Designing a nanobody against a helix-turn-helix protein

The target is a helix-turn-helix domain-containing protein from Actinomycetes.

Target sequence: MLEQQYTPAEAAKIARRHVVTIRRDLVDKTLHGTQRVDGGRWLISEGCLSAYMAGAKCAHQAVTNVTPLRRSA

Starting nanobody, numbered sequentially rather than by an antibody scheme: QVQLVESGGGLVQAGGSLRLSCTASGYISLGNYVAWYRQAPGKERELVAAIFSGGTTVYADSVKGRFTISRDNTKNTVSLQMDSLKPEDTAVYYCNALDRDEYTGESDFFWGQGTQVTVSS

Every structure and binding outcome here comes from computation, not from experiment.

Round 1. Where does S53D with L98D and F109I belong: stronger binder, weaker binder, or no change?

Prediction: A much weaker binder. In the starting design, our template, Ser53 hydrogen-bonds to target Glu46, while Leu98 and Phe109 both touch target Glu10. The variant has no reliable pose, but two new aspartates would plausibly be repelled by those glutamates.

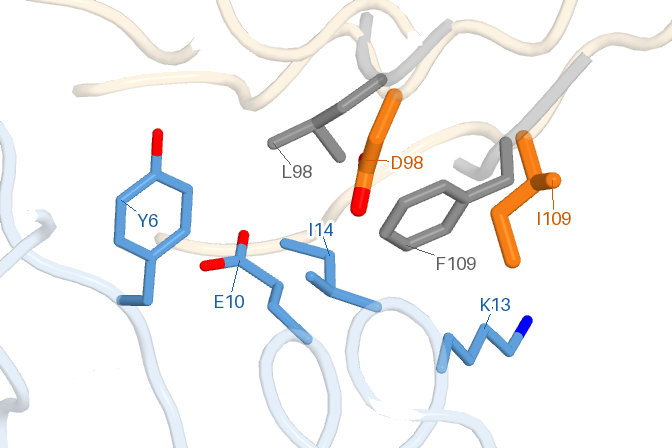
F109I and L98D overlaid on the earlier pose, with old side chains gray, new ones orange, and target Tyr6, Glu10, Lys13 and Ile14 blue. Each close-up shows one of several predicted models, with close polar atoms joined by dashes; the text counts only contacts that most of the models share.

Round 2. Hypothetically, would Y33I with S53D make this nanobody worse at binding or better?

Prediction: Worse. The template's Tyr33 rests against target Ile14. A smaller isoleucine may not reach as far, and Asp53 again brings negative charge toward target Glu46. With the variant's placement uncertain, both explanations are inferences.

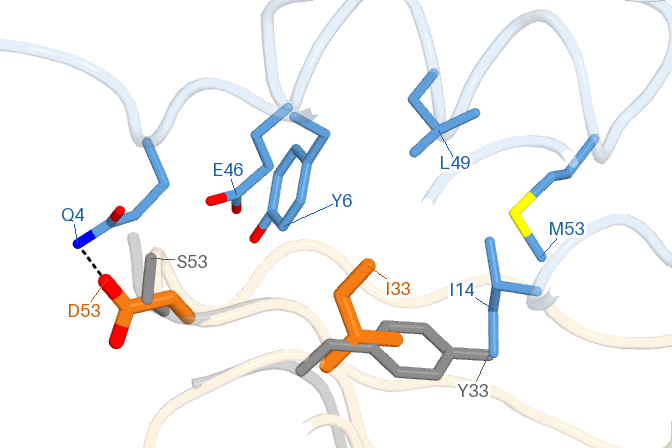
S53D and Y33I, with target Gln4, Ile14 and Glu46.

Round 3. Would S53N with S107T hurt the binder's grip?

Prediction: Yes, it would weaken binding. Binder Ser53 and Ser107 hydrogen-bond to target Glu46 and Glu10, respectively. Both replacements can still donate a hydrogen bond, so extra bulk may be the trouble, though there is no dependable pose to check.

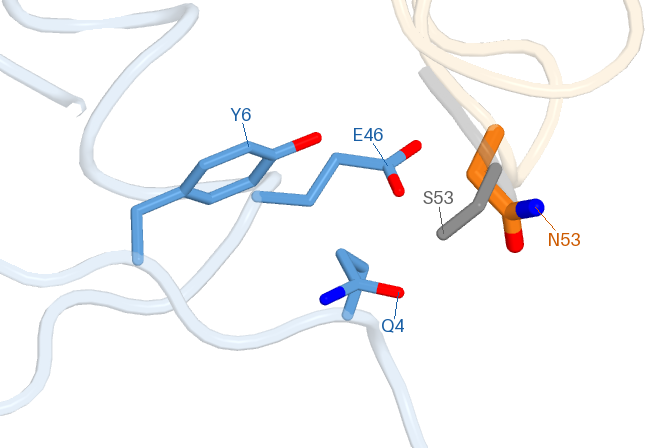
S53N, with target Gln4, Tyr6 and Glu46.

Round 4. How does F52W with S107H stack up against the template?

Prediction: Far behind it. Binder Phe52, in the CDR2 loop, nestles among target Tyr6, Ile14, Glu46, Leu49, Ser50 and Met53. Tryptophan may overfill this largely hydrophobic patch, and histidine may miss the bond to target Glu10. No clear binding arrangement emerges.

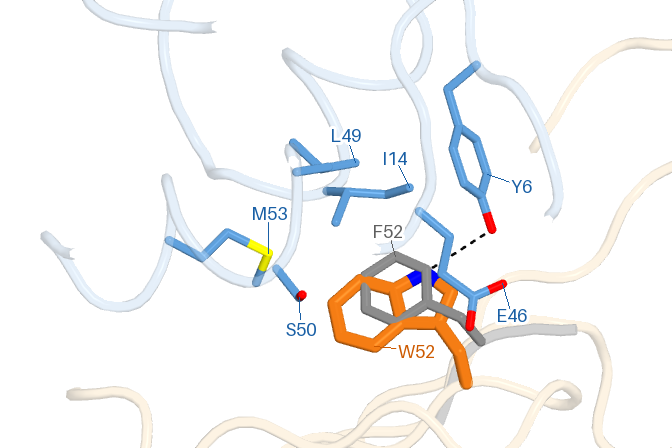
F52W, with target Tyr6, Ile14, Leu49 and Met53.

Round 5. Sort Y33A with S53N and G54R: stronger binder, weaker binder, or no change?

Prediction: A weaker binder. Alanine removes the ring that meets target Ile14, while the other edits enlarge two small binder residues that hydrogen-bond to target Glu46. Arginine might seem a natural partner for that acid, but the model cannot place this variant reliably.

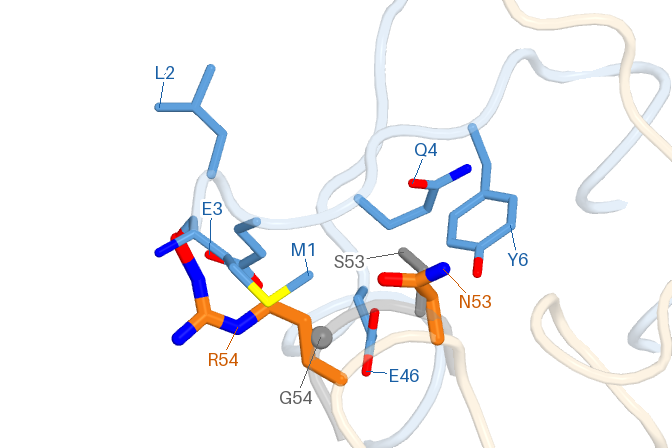
G54R and S53N, with target Glu3, Gln4 and Glu46.

Round 6. Would F52W with S53G and G55S make binding worse or better?

Prediction: Worse. All three edits fall in CDR2, enlarging its central ring, removing the hydroxyl that bonds to target Glu46, and replacing a glycine that only grazes that acid. The loop's shape may suffer, although the pose is too uncertain to tell.

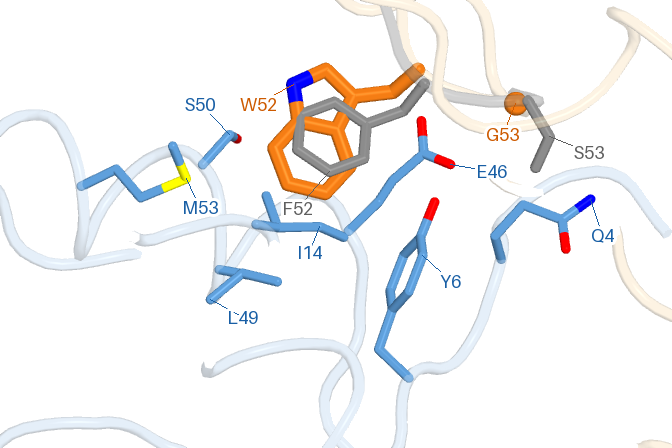
F52W and S53G, with target Gln4, Tyr6, Ile14 and Glu46.

Round 7. Would Y33V with F52Y and F109W loosen the binder's hold?

Prediction: Yes, greatly. All three original rings touch target Ile14, so this reshapes a whole hydrophobic cluster, and no trustworthy pose results. Burying the new hydroxyl of binder Tyr52 could be costly, but that edit cannot be judged separately.

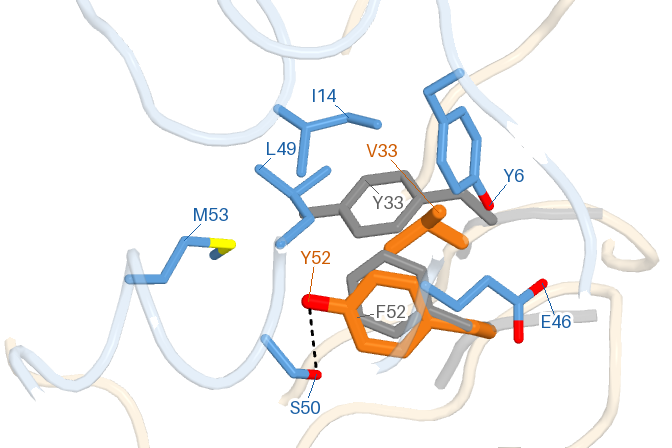
F52Y and Y33V, with target Tyr6, Ile14, Leu49 and Met53.

Round 8. How does G54T with S107A compare with the template on binding?

Prediction: Roughly level. Binder Thr54 keeps the backbone hydrogen bond to target Glu46, adds one through its side chain, and reaches target Met1 and Glu3. However, binder Thr56 lets go of Glu46, and Ala107 touches target Glu10 without bonding to it. Gains and losses seem to cancel, and the template stays.

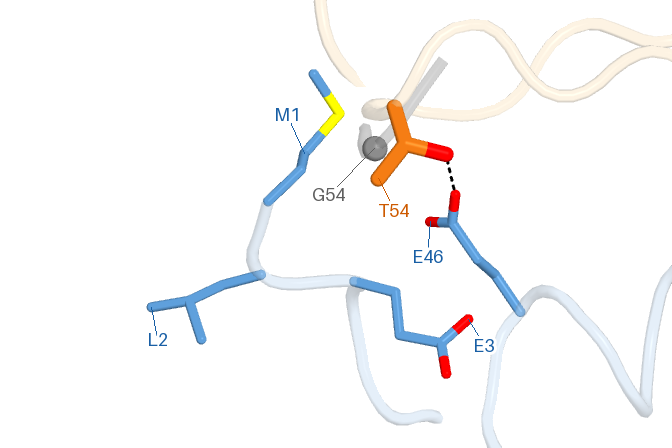
G54T, with target Met1, Glu3 and Glu46.

Round 9. Which bin takes F52N with T56Y and R100H: stronger, weaker, or unchanged?

Prediction: Much weaker, with no settled pose. In the template, Phe52 covers the hydrophobic patch, Thr56 hydrogen-bonds to target Glu46, and Arg100 forms a salt bridge with target Glu10. Polar asparagine, bulky tyrosine and mostly neutral histidine each look poorly suited to the job they inherit.

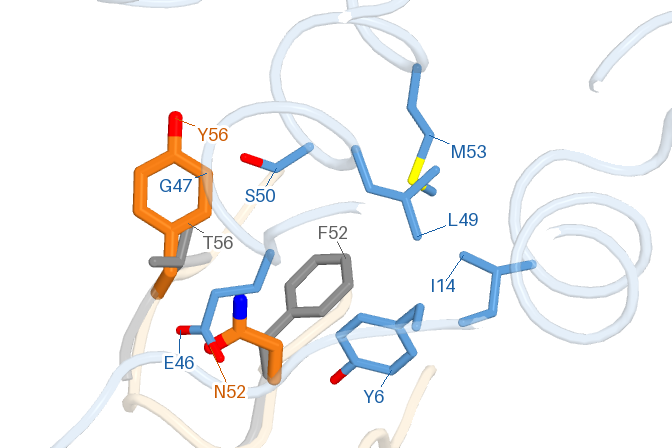
F52N and T56Y overlaid on the earlier pose, with target Tyr6, Ile14 and Glu46.

Round 10. Suppose we make G54N and F109K: is binding worse or better?

Prediction: Far worse. The template's Phe109, in CDR3, lies against target Glu10, Lys13 and Ile14. Lysine would put a positive charge beside another lysine and a hydrophobic side chain. That is a plausible mismatch, though the variant's contacts remain unresolved.

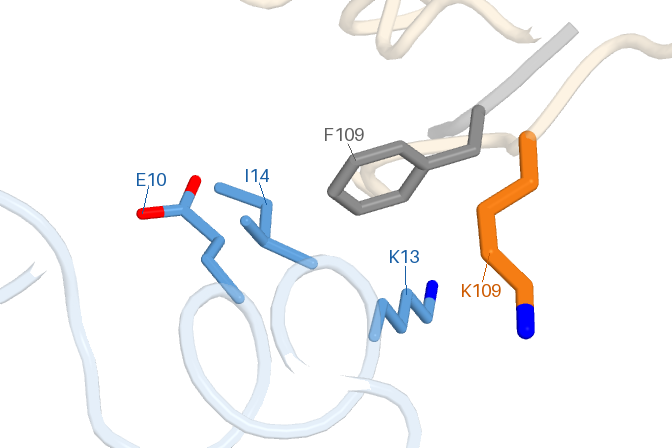
F109K, with target Glu10, Lys13 and Ile14.

Round 11. Would G54Y with D101S and F109V hurt the binder's grip?

Prediction: No, it would improve it. Binder Tyr54 keeps the backbone bond to target Glu46 and spreads across target Leu2, Glu3 and Gln4. Val109 touches only target Lys13, and position 101 still has no steady partner.

Elsewhere, binder Tyr33 gains target Met53, Leu98 trades target Tyr6 for Ile14, and Ser107 adds a backbone bond to Lys13, while Ser53 loses its bond to Glu46. The broad tyrosine surface is a tempting explanation, but the credit belongs to the trio. This becomes the template.

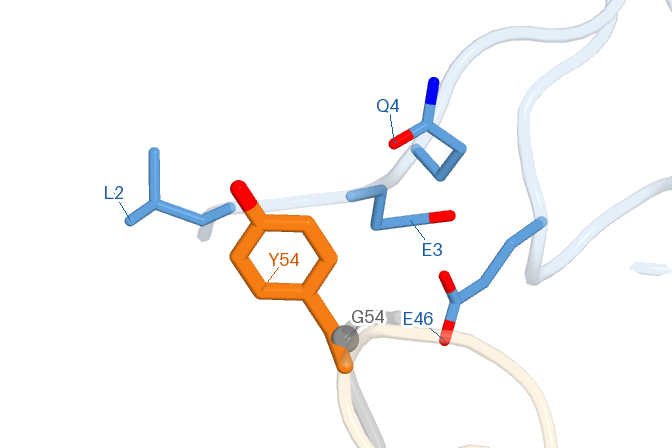
G54Y, with target Leu2, Glu3, Gln4 and Glu46.

Round 12. How does T56K with V58Y stack up against the template?

Prediction: Far behind it. Binder Thr56 holds target Glu46 through both backbone and side chain, and Val58 sits against target Ser50. The variant finds no convincing pose. Larger residues may crowd this helix, even though lysine's charge complements the glutamate.

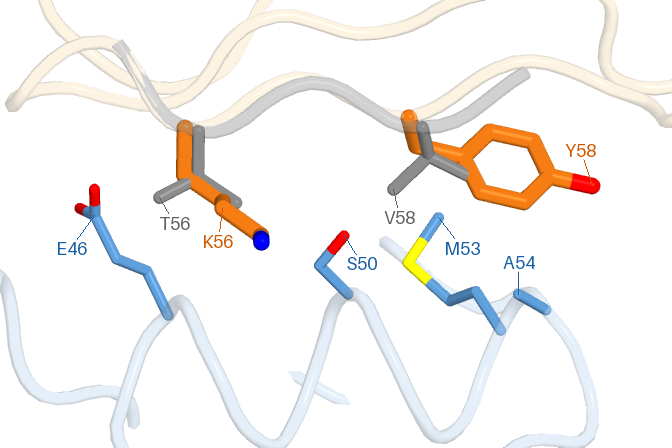
T56K and V58Y, with target Glu46, Ser50 and Met53.

Round 13. Sort G55N with E102R: stronger binder, weaker binder, or no change?

Prediction: A stronger binder. Like the glycine before it, binder Asn55 only brushes target Glu46, and position 102 has no lasting contact before or after. The contacts do not explain the gain. Both edits join the template.

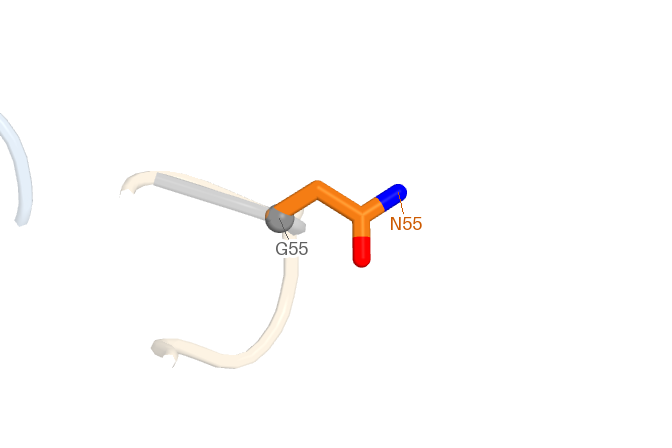
G55N, with no target residue close enough to draw.

Round 14. Hypothetically, would Y33R with L98F and S107E make binding worse or better?

Prediction: Far worse. Binder Arg33 bonds to the backbone of target Ile14 but loses Met53, and Phe98 exchanges target Lys13 for Tyr6. Glu107 gives up the serine's bonds to target Glu10 and Lys13, perhaps because the two acids repel. New contacts from binder Leu47 to Met53 and binder Asp108 to Lys13 do not compensate.

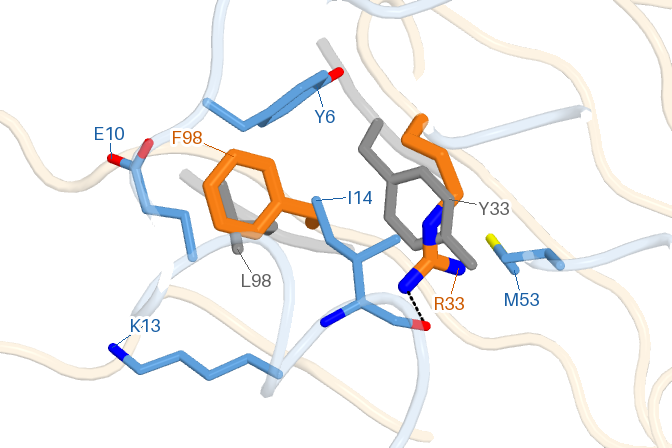
L98F and Y33R, with target Tyr6, Glu10, Ile14 and Met53.

Round 15. Would D99Y with Y103D loosen the binder's hold?

Prediction: Yes, it would weaken binding. Neither CDR3 position steadily touches the target, before or after. Binder Ser53 gains a backbone bond to target Glu46, and Leu98 shifts from target Lys13 to Tyr6, but these changes offer no clear reason for the decline.

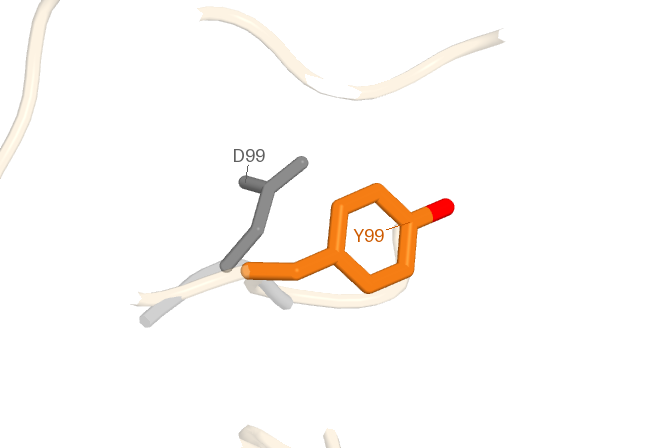
D99Y, with no target residue close enough to draw.

Round 16. Where does Y54A with L98I and V109I stand against the template?

Prediction: Far behind it. Binder Ala54 keeps the backbone bond to target Glu46 but abandons target Leu2, Glu3 and Gln4. Ile98 loses target Glu10, Ile109 still meets target Lys13, and Ser53 regains its bond to Glu46. The missing ring is a likely contributor, though it is not tested alone.

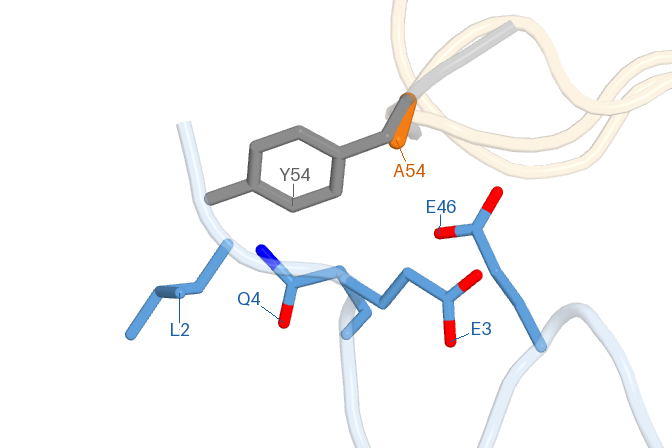
Y54A, with target Leu2, Glu3, Gln4 and Glu46.

Round 17. Which bin takes G31D with D99Y and Y103D: stronger, weaker, or unchanged?

Prediction: Stronger. This differs from the round 15 variant only by G31D, so that CDR1 edit makes the difference in this background. None of the edited residues holds a steady target contact. Instead, binder Asn32 gains a hydrogen bond to target Tyr6, Ser53 gains one to target Gln4, and Leu98 again moves from target Lys13 to Tyr6. Asp31 may work by positioning its neighbor. All three edits enter the template.

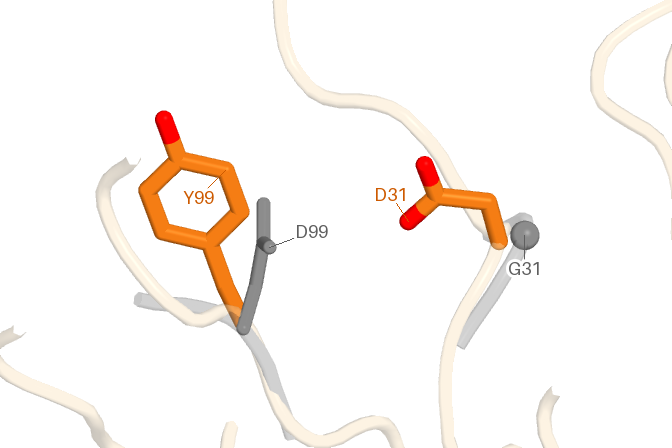
G31D and D99Y, with no target residue close enough to draw.

Round 18. Would F52Y with D108M and V109P make binding worse or better?

Prediction: Far worse, with no reliable pose. Methionine cannot keep the salt bridge between the template's Asp108 and target Lys13. Proline may distort CDR3 where Val109 meets that same lysine, and tyrosine again brings a hydroxyl toward the hydrophobic patch.

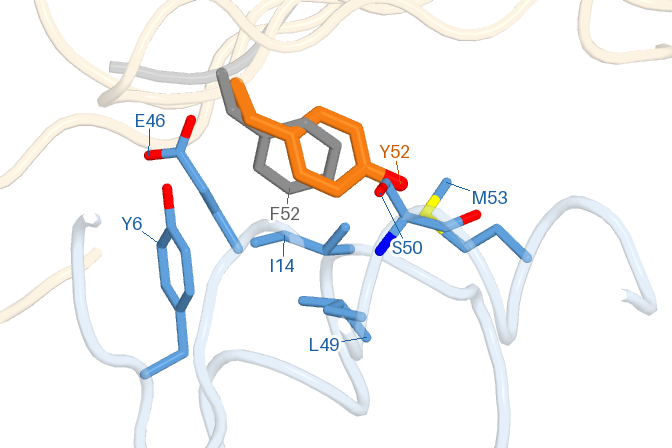
F52Y overlaid on the earlier pose, with target Tyr6, Ile14 and Leu49.

Round 19. Would F52P with Y54M and S107Y hurt the binder's grip?

Prediction: Yes, severely, and the binder docks differently. Its Pro52 touches only target Glu3, Met54 loses target Gln4 and Glu46, and Tyr107 leaves target Glu10 and Lys13 for Ile14 and Arg16. Replacing several anchors at once probably undoes the original fit.

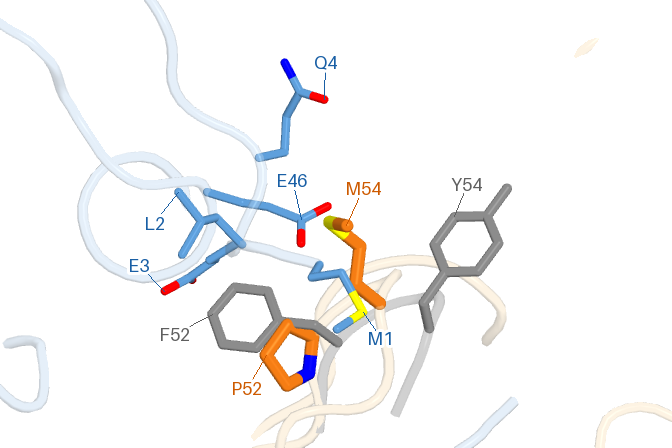
F52P and Y54M, with the old binder overlaid on the new pose beside target Leu2, Glu3, Gln4 and Glu46.

The best design overall is the round 17 template, predicted to bind far better than the start. It carries G31D, G54Y, G55N, D99Y, D101S, E102R, Y103D and F109V, and its interface is modelled with confidence.

Final sequence: QVQLVESGGGLVQAGGSLRLSCTASGYISLDNYVAWYRQAPGKERELVAAIFSYNTTVYADSVKGRFTISRDNTKNTVSLQMDSLKPEDTAVYYCNALYRSRDTGESDVFWGQGTQVTVSS

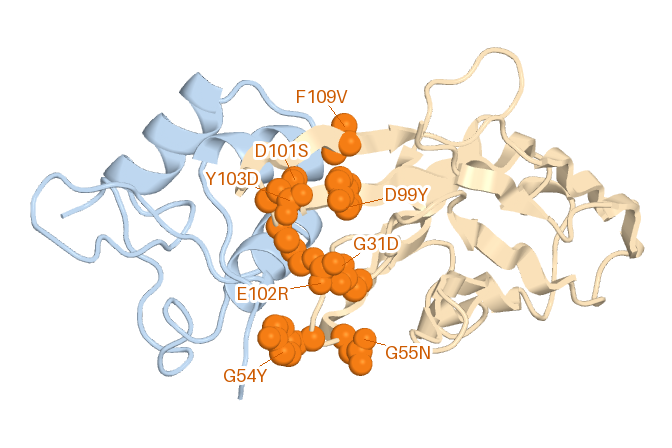
The final complex, with the target pale blue, the binder pale orange, and side chains that differ from the start as orange spheres.

So what does this target want from a binder? The predictions favor phenylalanine at binder position 52, against target Tyr6, Ile14 and Leu49, and tyrosines at 33 and 54, covering target Ile14 and Met53 and the target's N-terminal stretch, respectively. They favor small hydroxyl side chains at 53, 56 and 107, which bond to target Gln4, Glu46 and Glu10. Opposite charges pair binder Arg100 with target Glu10 and binder Asp108 with target Lys13, while modest aliphatic residues serve at 58, 98 and 109. Positions without direct contact deserve attention too, as binder Asp31 shows.

The predictions disfavor combinations that replace binder Phe52, put acids at 53, 98 or 107 near the target's glutamates, add bulk at 56 and 58, or set a lysine at 109. Because those edits all come in groups, each warning is an inference from the pattern across rounds.